A minibinder against a tetratricopeptide repeat protein

The binder covered a mostly helical surface of a tetratricopeptide repeat protein from the Bacteroidota/Chlorobiota group: a patch of methionine, isoleucine and aromatic side chains, bordered by lysines and a loop arginine. All structures and outcomes here were computed, so every statement about binding is a prediction rather than a measurement.

Target sequence: MKFALLLLTAALLVSSCSEPKADADKMKQALALVDSGSYQEGLSQLEEMAKASPNDQALKVSLIAAHMKYGHFYMFNDTLSPKEKYPNALKHYRAVLKLDPNIQEAKDNAKQIEDIYAMMGRPVPEV

Starting binder, 65 residues: MIDYESMSNDELEDALDRDFDGFIAIARSGKPGSGPGRAELRRLLRETERITAVLEKHRRDEANQ

The two are predicted to dock like this:
Amino acid sequence: MKFALLLLTAALLVSSCSEPKADADKMKQALALVDSGSYQEGLSQLEEMAKASPNDQALKVSLIAAHMKYGHFYMFNDTLSPKEKYPNALKHYRAVLKLDPNIQEAKDNAKQIEDIYAMMGRPVPEV
Amino acid sequence: MIDYESMSNDELEDALDRDFDGFIAIARSGKPGSGPGRAELRRLLRETERITAVLEKHRRDEANQ
């Protein structure tokens, strides 16, 4: 009777499960959307992948890049009203810092926005 | 001379948002500490203080209705 050996091998297979990995081609497609200016769609695809692969480091790097680009879109797009620009830029720079608190450009840009709200006596947006 | 007291609260908030752009532009210029840069900073700070004072007055007037 080989039932005990089968149970042992099944248990080992379960114990040997590796961390889920995000599909590299799908990450590349989502980043291409971000690069073309389809920020919400590209970020939505990356965030969906993050639900399935929460510890994938390449996906974390992709999310950081996407949020940084979206933050820059708001920060530097002079066709948008300031009411739209600075709260949304801050939101995305803070999303970068949540993923990696050592990203200096996100720190500097978030701090600049926060410092100007404080200097004007205005509450910093809750983003 | 702009008559901020005749403006709505939404218009005053829009003016504060334009002042925000002004502060960003000074901070990003190559010359924030120059004579013109400091003069523009002082102008923006005075304008912001005036708009904020009018918004507070409007809030008090609304509370007394």

The binder's first helix supplied most of the interface, with its second helix reaching target Met119 and Met120. Each round mutated the reference, meaning the best design so far, initially the starting binder.

1. Leu41Lys with Glu47Asp: binder predicted to be tighter than the reference. On the second helix, Lys41 lay against target Met119, whereas leucine had made no lasting contact. Position 47 had no steady target partner before or after. Lysine's long aliphatic stem may have helped cover the methionine, although neither mutation was tested alone. Both were carried forward.

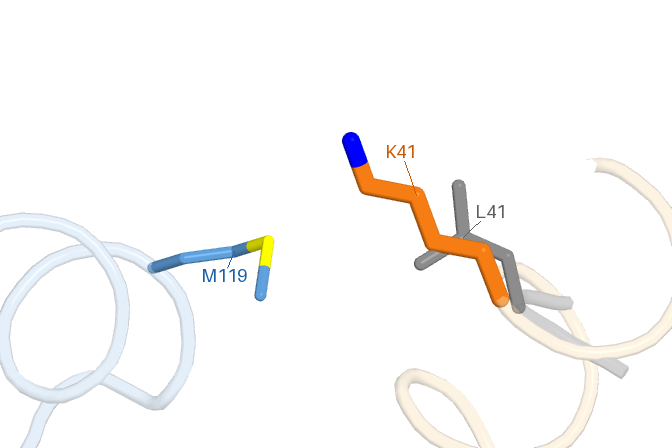
Leu41Lys beside target Met119, with the old side chain gray, the new one orange and the target's residues blue. The close-ups each come from a single predicted structure, whose polar contacts are dashed; the text goes by what most predictions agree on, which may be fewer bonds.

2. Asp17Met with Asp21Trp was computed to be strongly unfavorable for binding. These first-helix aspartates had formed salt bridges, Asp17 with target Arg122 and Asp21 with Lys85, and Asp21 had also hydrogen-bonded to target Tyr86. The variant could not be placed reliably, plausibly because hydrophobic side chains could not replace those charge pairs.

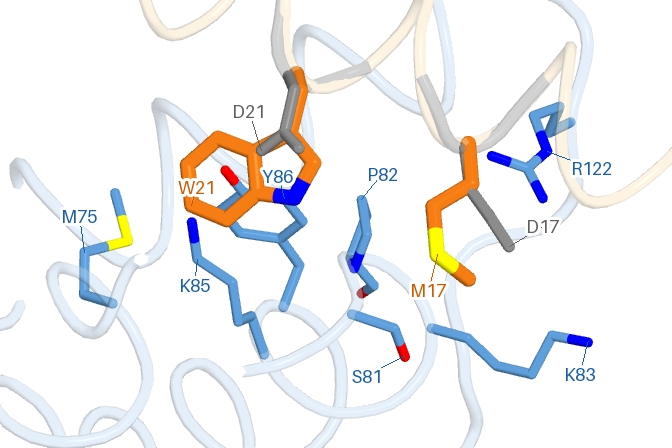
Asp17Met and Asp21Trp laid onto the earlier pose, near target Lys83, Lys85, Tyr86 and Arg122.

3. With Asp14Asn and Ala27Leu built in, the target was expected to find the binder a looser partner. Leu27 reached target Gln112 and Ile116, where alanine had only grazed Gln112, but binder Ile24 lost its Gln112 contact. Neutral Asn14 gave up the salt bridge to target Lys83, which binder Asp17 picked up, apparently without full compensation.

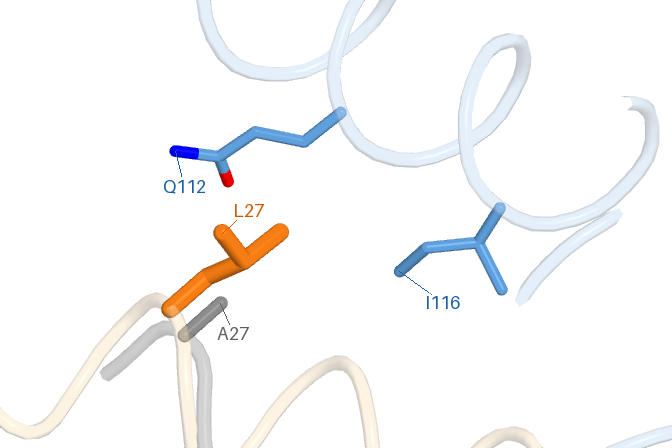
Ala27Leu with target Gln112 and Ile116.

4. Glu13Gln with Leu16Tyr: binder predicted to be far looser than the reference. Tyr16 kept leucine's contacts with target Met120 and Arg122 and added a hydrogen bond to the Met120 backbone. However, Gln13 traded its Arg122 salt bridge for contact with target Lys83, binder Asp14 lost its bridge to that lysine, and binder Phe20 left target Ile113.

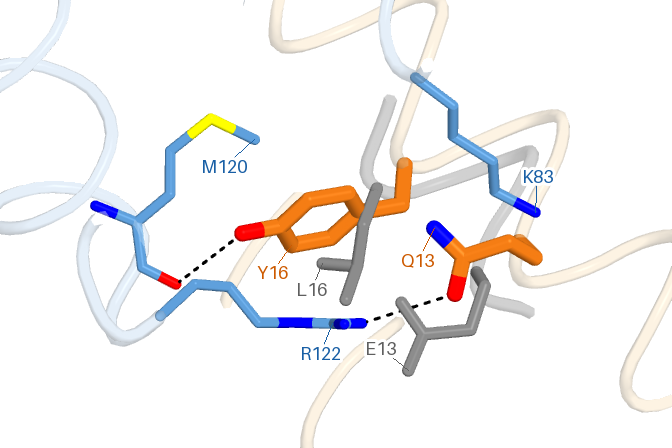
Glu13Gln and Leu16Tyr with target Lys83, Met120 and Arg122.

5. Phe23Glu with Ile24Val was modelled as highly unfavorable for binding. Phe23 had covered target Ile116, Met119 and Met120, while Ile24 had met Tyr86, Gln112 and Ile116. No dependable pose emerged. A carboxylate facing nonpolar side chains was a likely cost, though the shorter valine may have contributed.

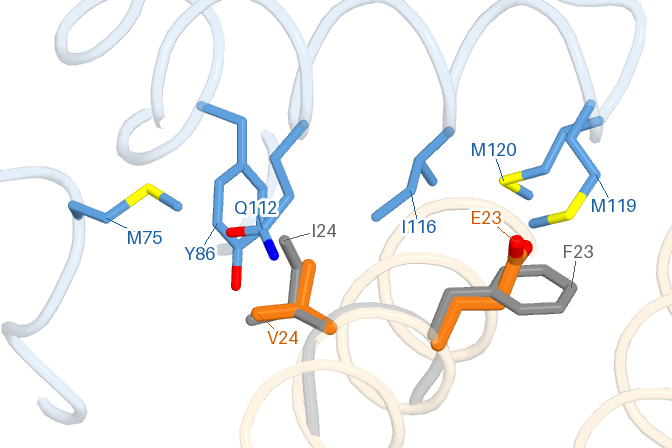
Phe23Glu and Ile24Val laid onto the earlier pose, near target Tyr86, Ile116, Met119 and Met120.

6. Introducing Glu13Pro and Phe20Glu was predicted to give the target a much looser partner. Phe20 had sat among target Tyr86, Ile113, Ile116, Tyr117 and Met120, and Glu13 had paired with Arg122. The variant's placement was uncertain. Burying a charge in that hydrophobic site would be costly, and proline could not preserve the salt bridge.

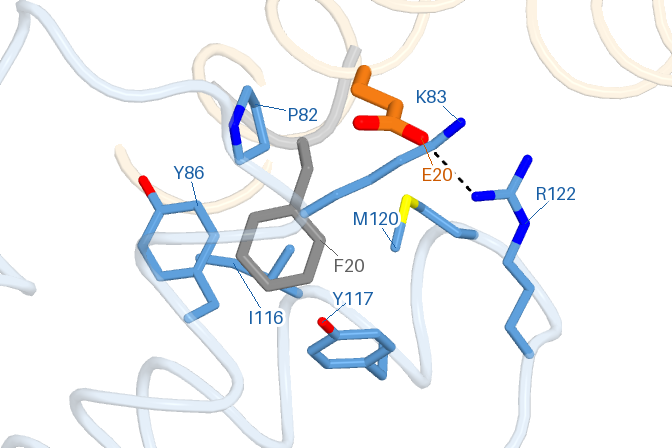
Phe20Glu with target Tyr86, Ile116, Tyr117 and Met120.

7. Leu16Tyr with Asp21Ser: binder computed to be far looser than the reference. Tyr16 stayed against target Met120 and Arg122, but Ser21 only brushed Pro82 and Tyr86, lacking aspartate's salt bridge and hydrogen bond. Binder Asp14 and Asp17 also lost their salt bridges, and Phe20 its contact with target Ile113.

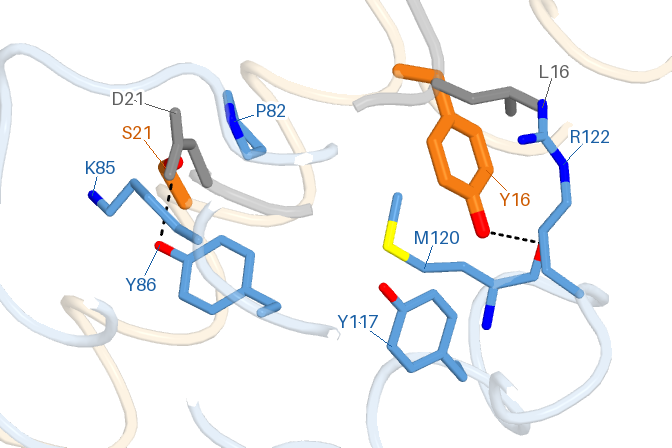
Leu16Tyr and Asp21Ser with target Pro82, Lys85, Tyr86, Met120 and Arg122.

8. Leu16Phe with Leu45Phe was predicted to be very unfavorable for binding. The rings kept the leucines' target partners: Met120 and Arg122 for position 16, Met119 for position 45. Yet binder Asp17 switched its salt bridge from target Arg122 to Lys83, and Phe20 again left target Ile113. That loss accompanied every aromatic at position 16, suggesting that bulk there disturbed neighboring packing.

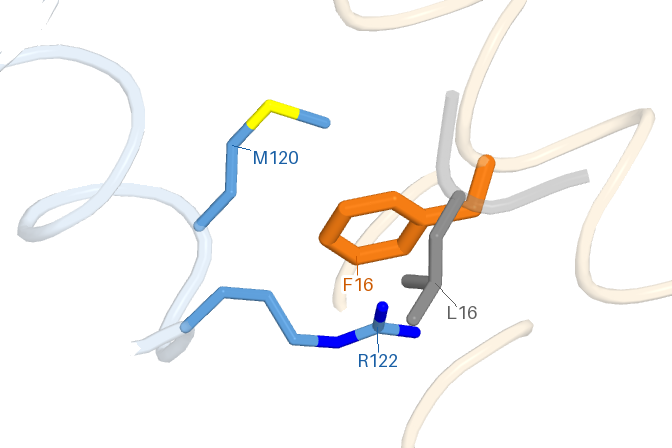
Leu16Phe with target Met120 and Arg122.

9. With Phe20Tyr and Asp21Tyr installed, the target was expected to find the binder a far looser partner. No trustworthy pose was obtained. Possible causes were a hydroxyl forced into Phe20's hydrophobic site and the removal of Asp21's charge opposite target Lys85.

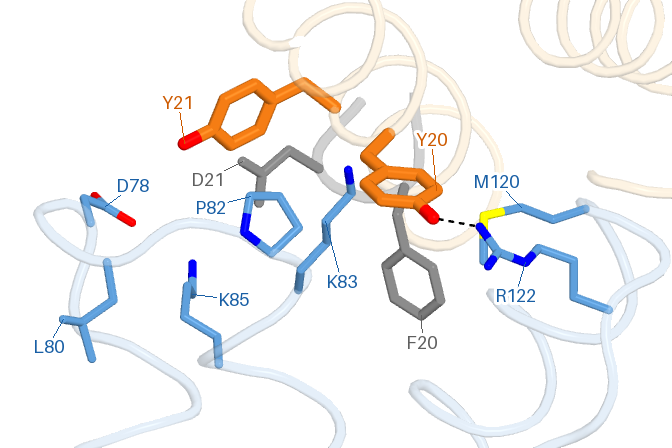
Phe20Tyr and Asp21Tyr with target Pro82, Lys83, Lys85 and Met120.

10. Ile24Arg with Lys41Arg: binder modelled as looser than the reference. Arg24 left target Gln112 and Ile116 for Met75 and Phe76, hydrogen-bonding to the Met75 backbone and to Tyr86. Its positive charge lay near target Lys85, which may explain why binder Asp21 lost that salt bridge. Binder Arg28 came off target Phe76, and Arg41 only skimmed target Met119.

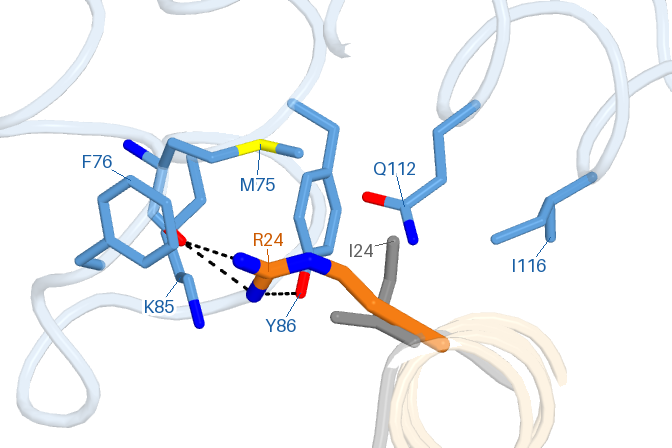
Ile24Arg with target Met75, Phe76, Lys85 and Tyr86.

11. Ile24Glu with Ala27Pro was computed to be strongly unfavorable for binding. The binding geometry was unresolved. Glutamate put a charge where isoleucine had rested against target Tyr86 and Ile116, and proline, replacing an alanine near target Gln112, may have distorted the first helix.

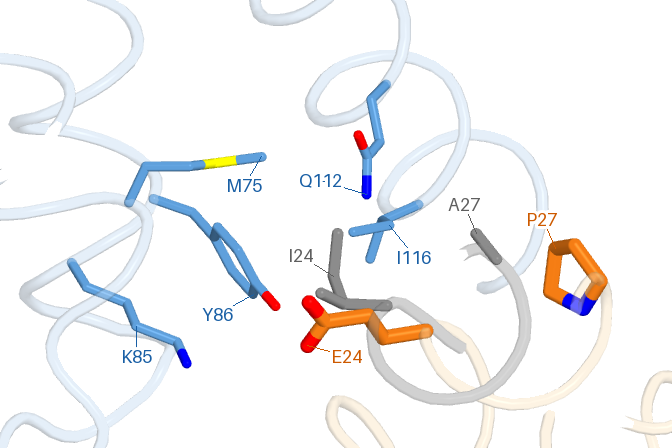
Ile24Glu and Ala27Pro with target Tyr86, Gln112 and Ile116.

12. Introducing Asp21Ile and Thr48Glu was predicted to give the target a much looser partner. No reliable complex resulted. Isoleucine could not reproduce Asp21's polar bonds to target Lys85 and Tyr86, and glutamate brought a charge to where Thr48 had touched target Met120. Either could have been responsible.

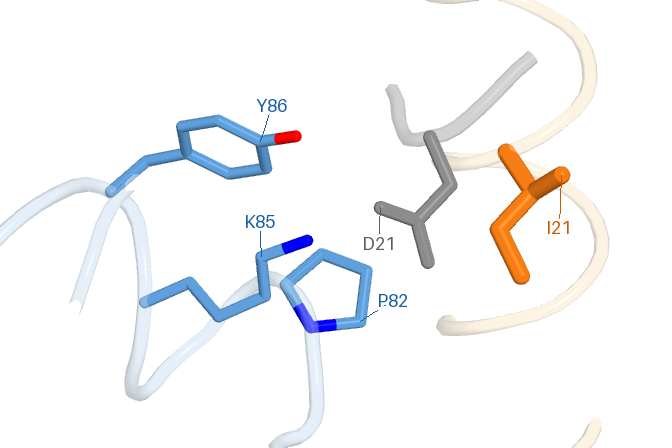
Asp21Ile with target Pro82, Lys85 and Tyr86.

13. Asp17Phe with Thr48Leu: binder predicted to be far looser than the reference. Phe17 gave up the salt bridge to target Arg122 and spread onto Tyr86, Ile116, Tyr117 and Met120. The pose shifted, binder Phe20 lost target Tyr117 and Met120, and Leu48 left Met120 and scarcely reached Met119. The new ring seemed to compete for Phe20's site.

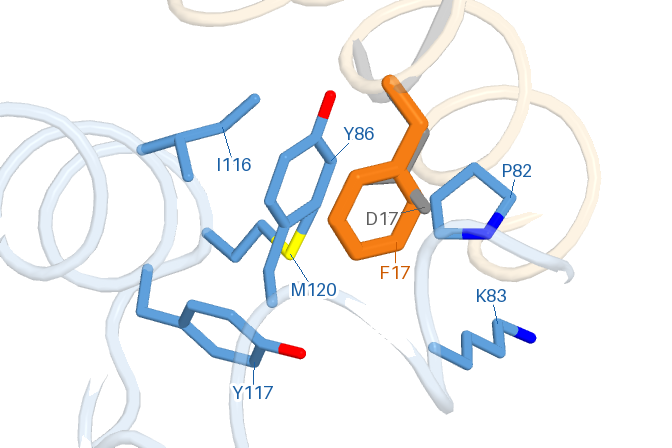
Asp17Phe with target Tyr86, Ile116, Tyr117 and Met120, the old binder laid onto the new pose.

14. Asp14Pro with Phe20Met was modelled as highly unfavorable for binding. Met20 retained the ring's target partners except Ile113. Pro14 lost the salt bridge to target Lys83, and binder Asp17 also withdrew from that lysine. Poorer filling, lost charge and helix strain could all have outweighed binder Ile24's new contact with target Met75.

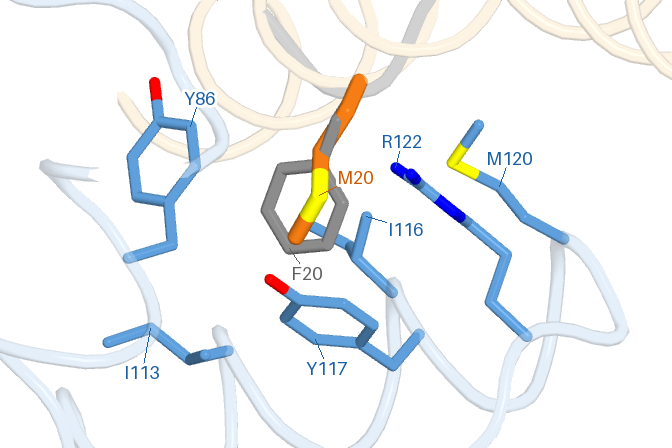
Phe20Met with target Tyr86, Ile113, Ile116, Tyr117 and Met120.

15. With Ile24Met and Gly37Ala built in, the target was expected to find the binder a tighter partner. Met24 kept isoleucine's contacts and extended to target Met75 and Ile113, while binder Ala27 and Arg28 settled against target Gln112. Position 37 made no steady contact either way, though alanine may have stabilized the second helix. Their contributions were not separated, and both mutations entered the reference.

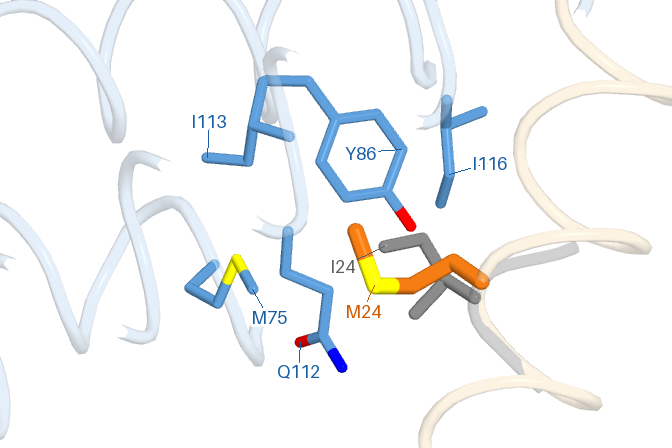
Ile24Met with target Met75, Tyr86, Gln112, Ile113 and Ile116.

16. Arg18Tyr with Met24Thr was predicted to be roughly neutral for binding. Thr24 lost target Met75, Gln112 and Ile113 but hydrogen-bonded to Tyr86, and binder Ala27 and Arg28 no longer nestled against Gln112. Tyr18 rested on target Pro82, which arginine had only grazed. Gains and losses may have cancelled, and the reference was retained.

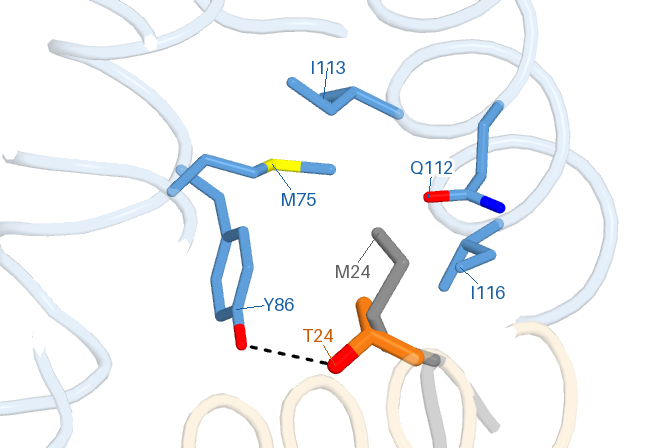
Met24Thr with target Met75, Tyr86, Gln112, Ile113 and Ile116.

17. Introducing Leu16Ile and Met24His was computed to give the target a looser partner. His24 hydrogen-bonded to target Tyr86 and Gln112 but abandoned Ile113 and Ile116, while Ile16 touched target Arg122 instead of Met120. Binder Asp17 lost its Arg122 salt bridge and Arg28 its hold on Gln112, losses the new hydrogen bonds apparently did not repay.

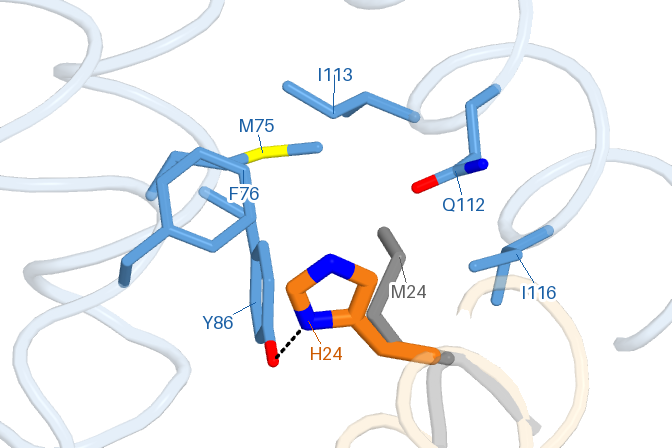
Met24His with target Met75, Phe76, Tyr86 and Gln112.

18. Asp19Glu with Phe23Ala: binder predicted to be looser than the reference. Position 19 remained at the fringe of target Met120. Ala23 kept target Ile116 but could not reach Met119 or Met120, probably the larger cost. Binder Glu13, Leu16 and Phe20 also lost their respective interactions with target Arg122, Met120 and Ile113.

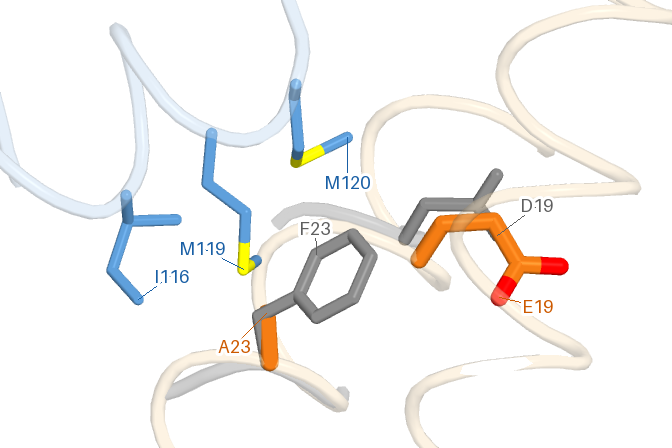
Phe23Ala and Asp19Glu with target Ile116, Met119 and Met120.

The best design came from round 15 and carried Ile24Met, Gly37Ala, Leu41Lys and Glu47Asp. It was predicted to bind far better than the start, with a confidently modelled interface.

Final binder: MIDYESMSNDELEDALDRDFDGFMAIARSGKPGSGPARAEKRRLLRDTERITAVLEKHRRDEANQ

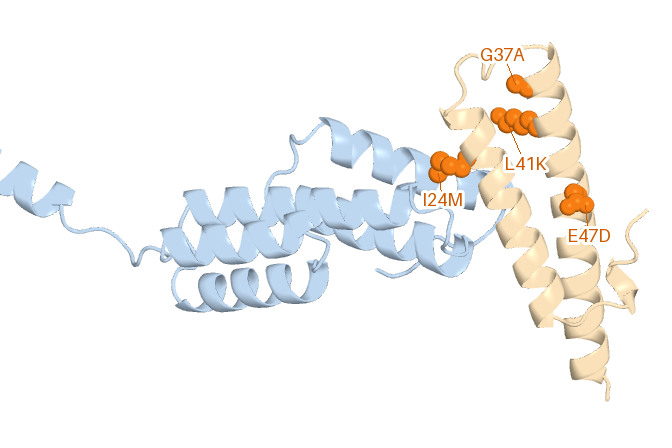
The whole final complex, with the target pale blue, the binder pale orange and side chains that differ from the start as orange spheres.

The predictions favored a hydrophobic center on the binder's first helix: Phe20 among target Tyr86, Ile113, Ile116, Tyr117 and Met120, and Phe23 across Ile116, Met119 and Met120. Flexible methionine suited binder position 24, although threonine paired with Tyr18 did about as well. Binder Leu16, Lys41, Leu45 and Thr48 completed the cover over target Met119 and Met120, while Ala27 and Arg28 met target Gln112.

Around that center, the predictions favored acidic residues facing the target's basic rim: binder Glu13 and Asp17 toward Arg122, Asp14 toward Lys83, and Asp21 toward Lys85 and the neighboring Tyr86. They disfavored removing those acids, placing charges at positions 20, 23 or 24, altering either phenylalanine, adding aromatics at 16 or 17, and putting proline in the first helix. Because mutations always came in pairs, each of these preferences remained an inference.